# Side-chain changes in a minibinder against CheW

The starting design is a 66-residue minibinder that lays its first two helices across a patch of strands and loops on CheW from Thermanaerovibrio acidaminovorans. The structures and binding effects described here may be plausible, but all are computed rather than measured.

Target sequence: MVSQGSGVNARLLERARRLAAESHERSDWEELMVFRRGSSLLAFRPDSWGEVVRLKGYTPIPTLPPHVAGVFNLRGSIVPLLDLSYPLKIEAPGPLRVAMVTLNRHGQFGIGFDSLEGTMRVPREDVTETPPDHPLEGMAGDVMIVRMEALAL

Starting binder: MRLSLEDLKRIVKAFIEVGIKDPDEAMNVLLMVAGGYASPKEFAEALHDAFPGRSPEEWERLIREQ

In silico complex, binder last:
């Protein structure tokens, strides 16, 4: 009586535990959105993803800090455009051609790149984490995972 | 790096030239790109120079609320 009921309960609990493990196993990979700036690959974790747009041009603004490339028009709104090559010390002589648009407390801004490379999946064990005060969250091989908070204006 | 009042005025005029007509949008973009490089009083004076319908004191209050 009790042992037979215990066996059924144990099987149900085992199945629930396996389903939870499968869900956890699926999250053992990181999905990254990867862009190129110069010879460097820059990536963002899903919590930082934004709309990707092609840049038809941007207007440099004199005297802005060097990490601010200028402003561009996004569907009638004027949006600041950032160039991470300066704070990350990337040699990037070419123009910005693509932007990932996101928000901070002041509004929309774009981060500019040469190109969108796409998304990639990496095992979490292949990601080397960086300290919390570092402008990167980590590295996946040569791919730099950007800390969005470090871009807070 | 520090931005002078003259730098800030130049930046705000460039915003107007590229099409920003709303004073609040100009303030938000200015703080986004230049926050931390000048004082709230300097930001307020530059915005007042371009948008004098709001007093320097009101500009400074709005900036300090950010």

Helix 1 follows the target's loop around I61, T63 and L64, meeting it with D7, I11 and A14. Further along, the binder's V18 and I20 reach the target's V71 and I78. Helix 2 sets V29, M32 and V33 around the target's P80, while the binder's N28, L31 and terminal Q66 gather at the target's H106. Each step changes the parent, meaning the best binder so far.

1. L3→M and N28→L come together, and the predicted effect is neutral. Near the binder's N terminus, L3 only grazes the target's T63, whereas methionine lies against the target's L64 and P65. In helix 2, leucine rests on the target's H106 as asparagine does. The added hydrophobic contact brings no net gain, and the parent stays.

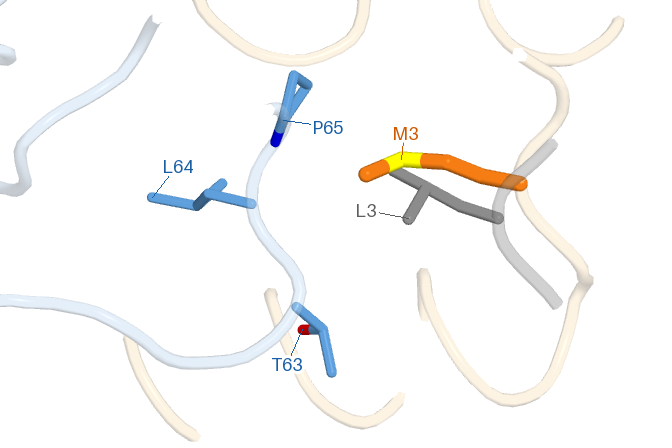
L3→M beside target T63, L64 and P65, with the old side chain gray, the new one orange and target residues blue. Dashes in these pictures mark polar contacts in a single prediction; some don't hold up in repeat predictions, and the text doesn't count them.

2. Pairing I11→V with N28→G has a neutral predicted effect. The shorter valine in helix 1 keeps the target's L64 but loses its I61, and glycine all but lets go of the target's H106. Meanwhile the binder's Q66 gains a backbone hydrogen bond to the target's R105. The losses and the gain may offset each other; neither change is kept.

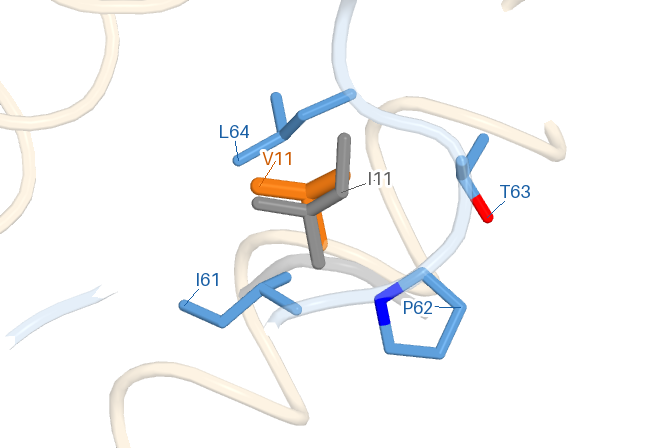
I11→V with the target loop from I61 to L64.

3. For F15→A, in helix 1, the predicted effect is strongly negative. The phenylalanine has no consistent contact with CheW in the parent, yet without it the binder cannot be placed reliably. The ring probably supports the binder's own core, holding the helices in position in a way that a methyl group cannot. F15 stays.

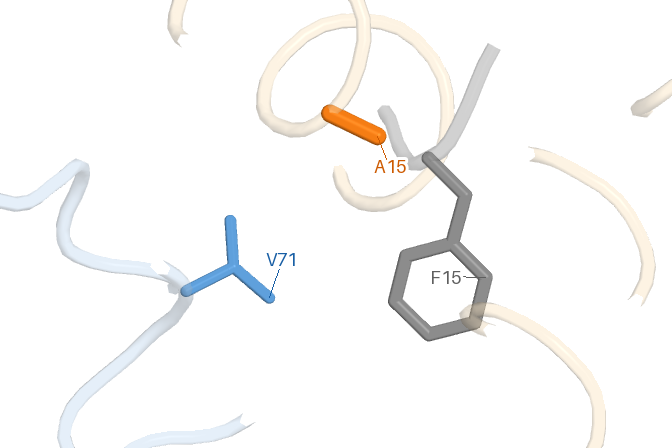
F15→A near target V71.

4. With M1→F and V33→Y, the predicted effect is strongly negative. In the parent, M1 lies on the target's P65, and V33 of helix 2 nestles among the target's L64, V68 and P80. The variant has no dependable placement. A tyrosine may well be too big for that hydrophobic hollow, though its effect cannot be separated from that of F1. Both are dropped.

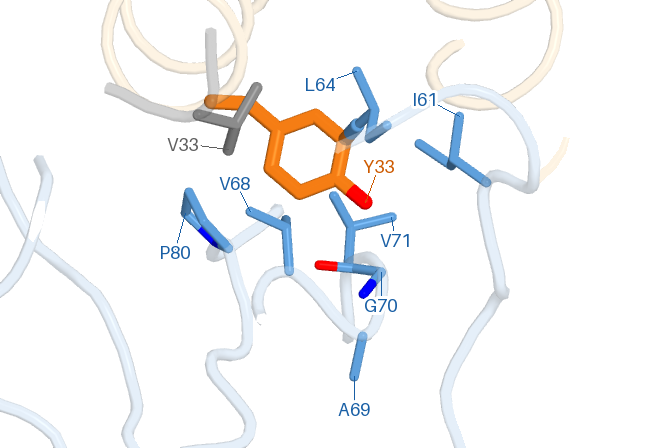
V33→Y among target residues including L64, V68 and P80.

5. M32→I, in helix 2, has a positive predicted effect. Methionine spreads over the target's P80, N104, H106, G107, Q108, F109 and L153; isoleucine confines itself to P80, H106, G107 and F109. A stiffer, branched side chain may fill the centre of this site with less freedom to lose on binding, which could outweigh the lost reach. This variant becomes the parent.

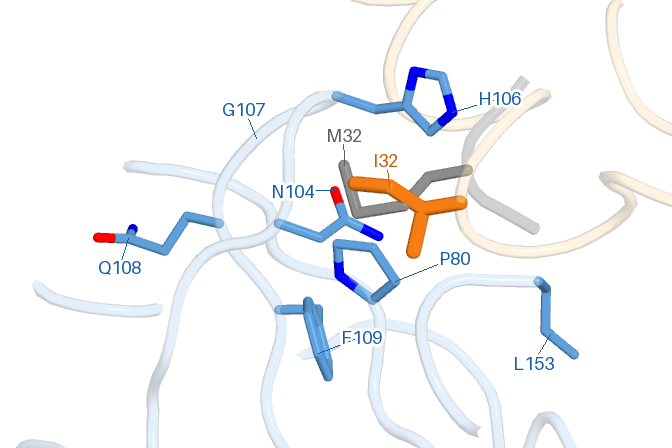
M32→I with target P80, N104, H106 to F109 and L153.

6. Trimming the same side chain, I32→V, gives a negative predicted effect. Valine still meets the target's P80, H106, G107 and F109, but the binder's N28 comes away from H106. Since valine is also branched, branching alone is evidently not enough, and isoleucine's extra carbon probably fills the site more snugly. The parent keeps I32.

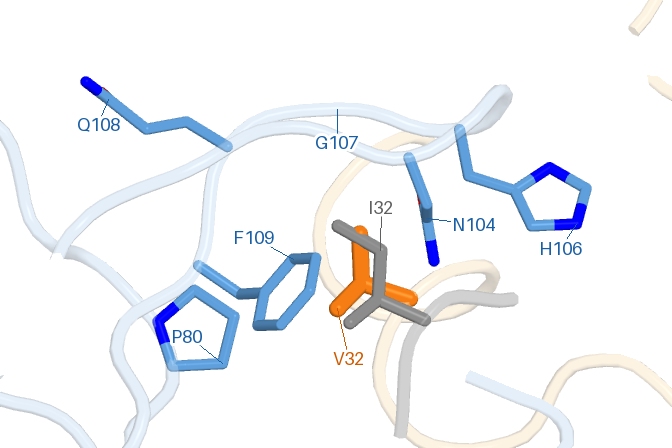
I32→V facing target P80, H106, G107 and F109.

7. R10→A and I11→M alter neighbours in helix 1, and their predicted effect is strongly negative. Position 10 brushes the target's T63 before and after, and methionine sits on the target's T63 and L64 just as isoleucine does in this parent. The contacts do not explain the drop, and either change could be responsible. Neither goes forward.

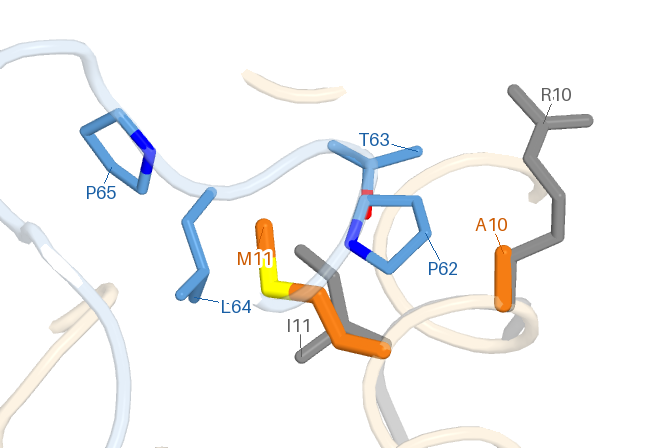
R10→A and I11→M along target P62 to P65.

8. The predicted effect of D7→S is negative. Aspartate, early in helix 1, rests against the target's T63, while the shorter serine scarcely reaches it. The cost may come from that weakened contact or from removing a negative charge, which tends to stabilise the beginning of a helix. D7 is retained.

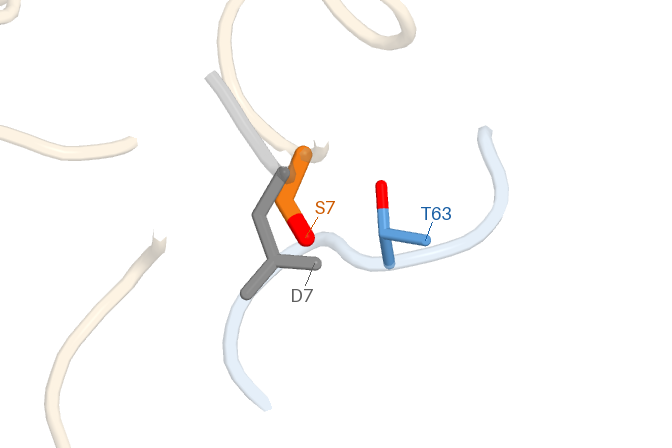
D7→S next to target T63.

9. Combining I20→E with E25→K has a strongly negative predicted effect. In the loop after helix 1, glutamate takes over isoleucine's contact with the target's I78. In helix 2, E25 only skims that same I78, whereas lysine hydrogen-bonds to the target's S77. The binder's A14 also gains contact with the target's I61. Pressing a carboxylate against a hydrophobic side chain plausibly costs more than these additions return, although neither change is tested alone. The parent stands.

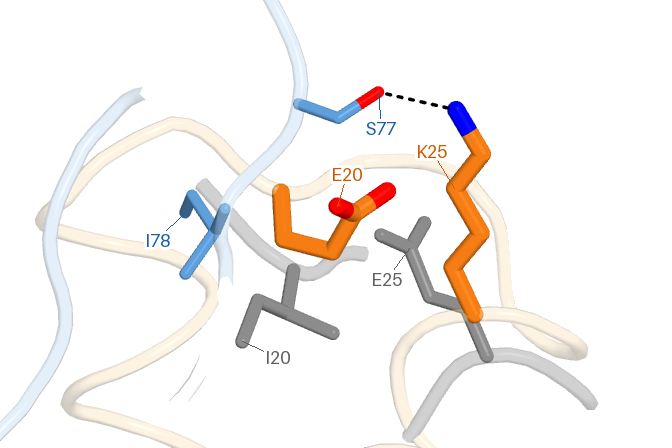
I20→E and E25→K beside target S77 and I78.

10. When N28→G accompanies the reversal I32→M, the predicted effect is negative. Glycine largely gives up the target's H106, methionine again extends to the target's N104 and Q108, and the binder's L3 leaves the target's P65. Step 5 makes the return to methionine the likelier cause, with its broader footprint again bringing no advantage. The pair is discarded.

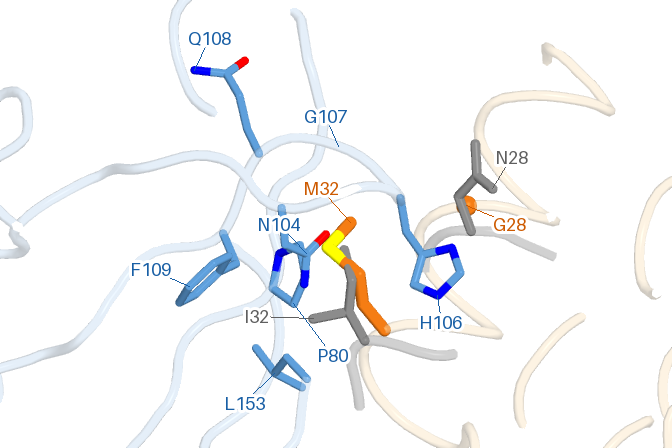
I32→M and N28→G with target residues including P80, N104, H106 and F109.

11. R10→Q is neutral in its predicted effect. Arginine and glutamine both make only glancing contact with the target's T63, so this helix 1 position appears not to need a positive charge. That shifts some suspicion in step 7 toward I11→M, though alanine need not behave like glutamine. The parent is unchanged.

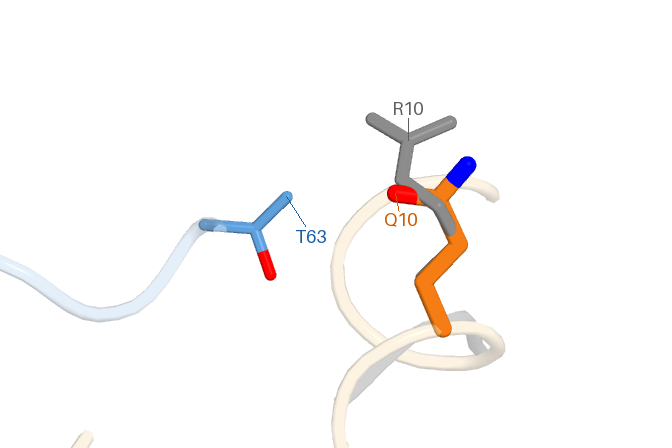
R10→Q near target T63.

12. At the binder's C terminus, Q66→Y produces a strongly negative predicted effect. Glutamine makes a backbone hydrogen bond to the target's R105 and also hydrogen-bonds to the target's H106. Tyrosine preserves the backbone bond but merely leans on the histidine. A bulky ring may suit this polar loop poorly, and the change is not kept.

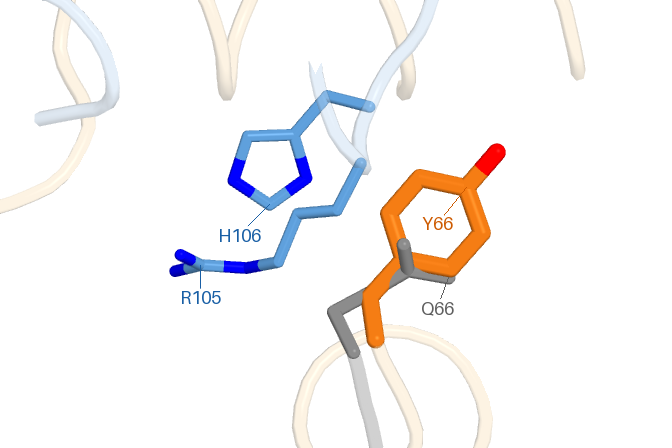
Q66→Y at target R105 and H106.

13. V33→G removes a side chain from helix 2, with a negative predicted effect. Valine fits against the target's L64, V68 and P80; glycine loses P80 and only skirts the target's L64, P65, H67 and V68. New contacts from the binder's A14 to the target's I61, and from its V18 to the target's T59 and I61, do not compensate. Glycine probably leaves a hydrophobic gap and may loosen the helix too. V33 remains.

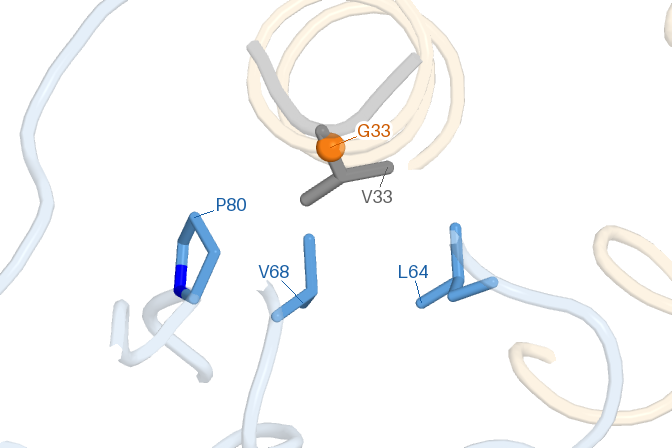
V33→G amid target L64, V68 and P80.

14. For D7→L, the predicted effect is strongly negative. Leucine lies against the target's T63 just as aspartate does, so contact alone does not account for the result. Taken with the serine in step 8, this suggests that the carboxylate itself matters, and that a greasy replacement is less welcome than a small polar one. The parent keeps its aspartate.

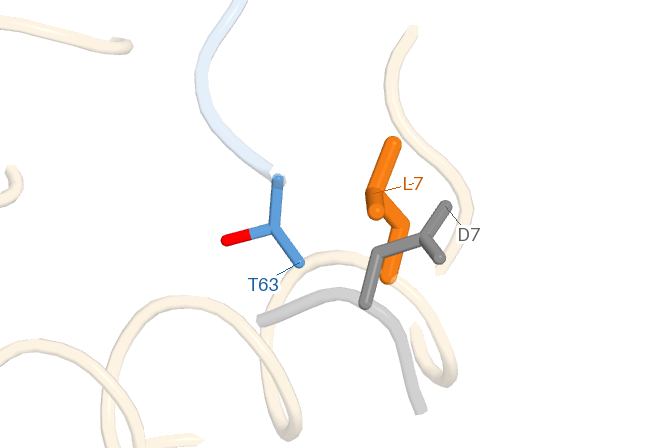
D7→L alongside target T63.

15. N28→G and Q66→S together have a positive predicted effect. Both withdraw from the target's H106: glycine hardly touches the ring that asparagine rests on, and serine lacks glutamine's hydrogen bond to it. The backbone bond from position 66 to the target's R105 survives. Smaller residues may relieve crowding around this loop, which would also fit the tyrosine result, but neither change can be credited alone. Both pass into the new parent.

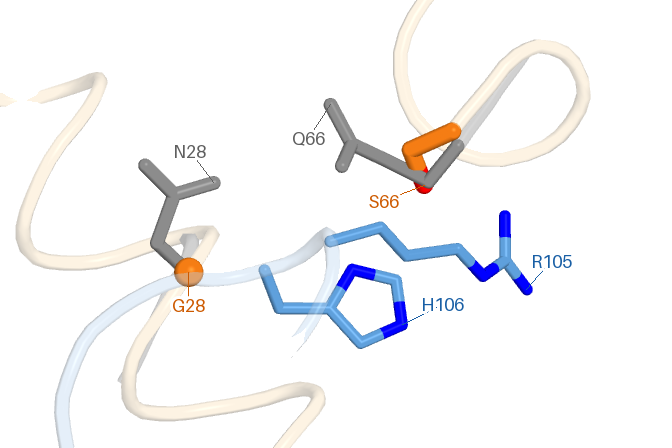
Q66→S and N28→G around target R105 and H106.

16. Made by itself, I11→V has a neutral predicted effect. Valine holds isoleucine's contacts with the target's T63 and L64. Nearby, the binder's A14 and V18 replace its F15 against the target's I61, while its S66 loses the backbone bond to the target's R105. Helix 1 seems able to settle in slightly different ways at little cost. The parent retains I11.

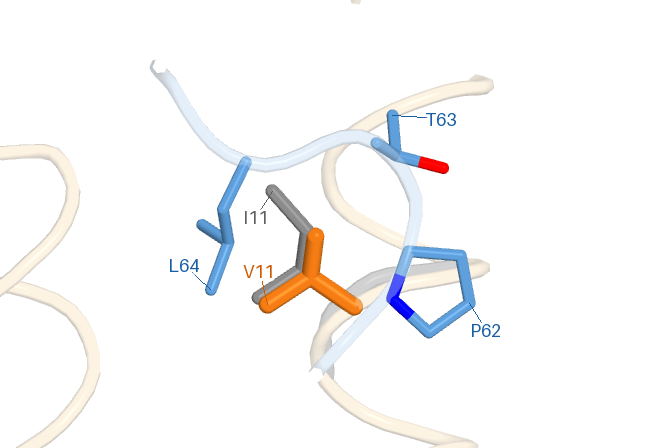
I11→V beside target P62, T63 and L64.

17. I11→V is now joined by V29→I, and the predicted effect is neutral. Position 11 stays on the target's T63 and L64, and position 29, in helix 2, stays on the target's P80. The binder's A14 replaces its F15 at the target's I61, and its L3 and V18 lose the target's P65 and V71, respectively. These swaps between branched hydrophobic residues appear tolerated, but neither is adopted.

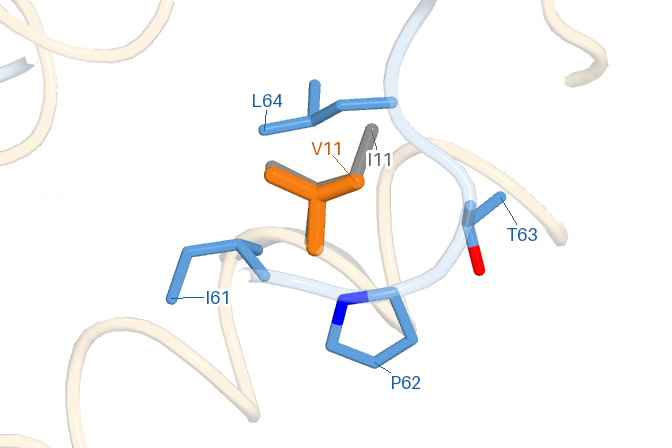
I11→V against target I61 through L64.

18. With E25→F in helix 2, the predicted effect is negative. Glutamate hardly reaches the target's I78, while phenylalanine settles against it, so the contacts offer no explanation. Perhaps this position is exposed enough to prefer a charged group to a ring. The lysine of step 9 also removes the acid, though alongside another change. E25 stays.

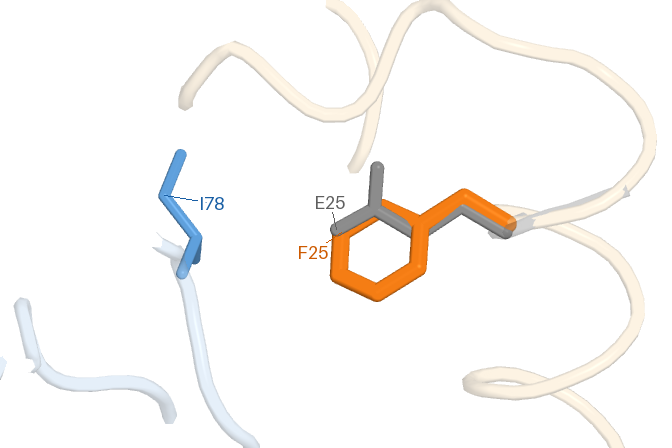
E25→F near target I78.

19. The predicted effect of G36→L with S66→A is strongly negative. In the loop after helix 2, position 36 only brushes the target's L153 with either residue, and alanine keeps serine's backbone bond to the target's R105. With the contacts unchanged, the cause is uncertain. The loop may need a backbone shape that glycine adopts easily, or the terminus may benefit from serine's hydroxyl. Neither change is kept.

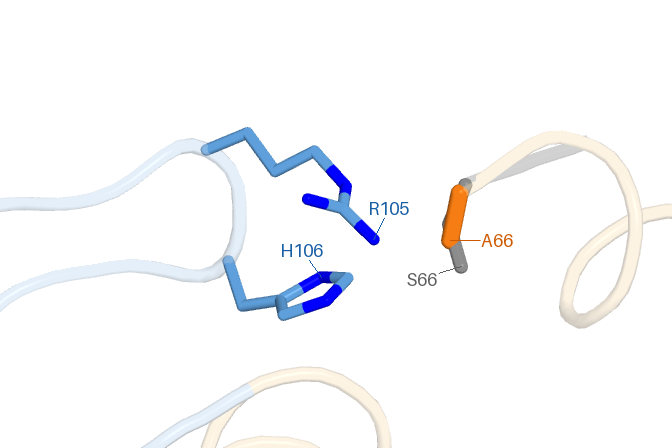
S66→A with target R105 and H106.

The best design overall is the parent from step 15, carrying M32→I, N28→G and Q66→S. Relative to the start, the predicted effect is strongly positive, and the interface is modelled with confidence.

Final binder: MRLSLEDLKRIVKAFIEVGIKDPDEAMGVLLIVAGGYASPKEFAEALHDAFPGRSPEEWERLIRES

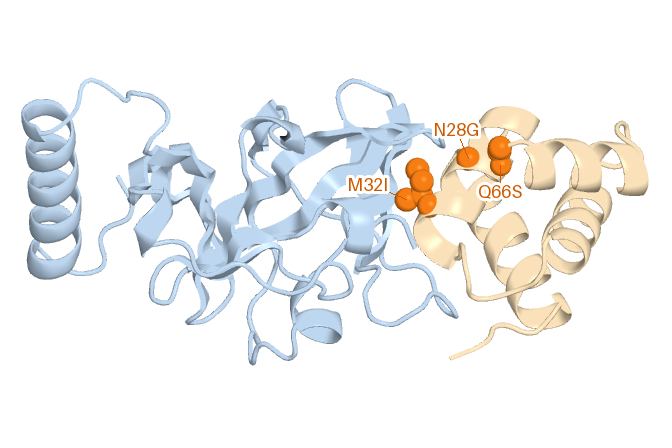
The whole final complex, with the target pale blue, the binder pale orange and the side chains that differ from the start as orange spheres.

Against this face of CheW, the predictions favor a compact hydrophobic centre on helix 2, with V29, I32 and V33 around the target's P80 and L31 on its H106. Binder position 32, which also reaches the target's G107 and F109, does better with isoleucine than with methionine or valine. Position 33 appears to need a modest aliphatic side chain for the target's L64 and V68: glycine is unfavorable, and tyrosine probably is too.

Along helix 1, they favor aspartate at position 7 opposite the target's T63, isoleucine or valine at 11 against the target's L64, and phenylalanine at 15, probably in part to support the fold. Binder position 20 is best left hydrophobic against the target's I78, and position 25 acidic. Beside the target's R105 and H106, the preferred combination is small, with the binder's G28 and S66 together.

The predictions argue against aromatic rings at binder positions 25 and 66 and leucine at 7. Less certainly, because these come from paired changes, they disfavor methionine at 11, an acid at 20 and leucine at 36. Extra contacts alone are a poor guide here, and the favored side chains are those that match the size and polarity of their site.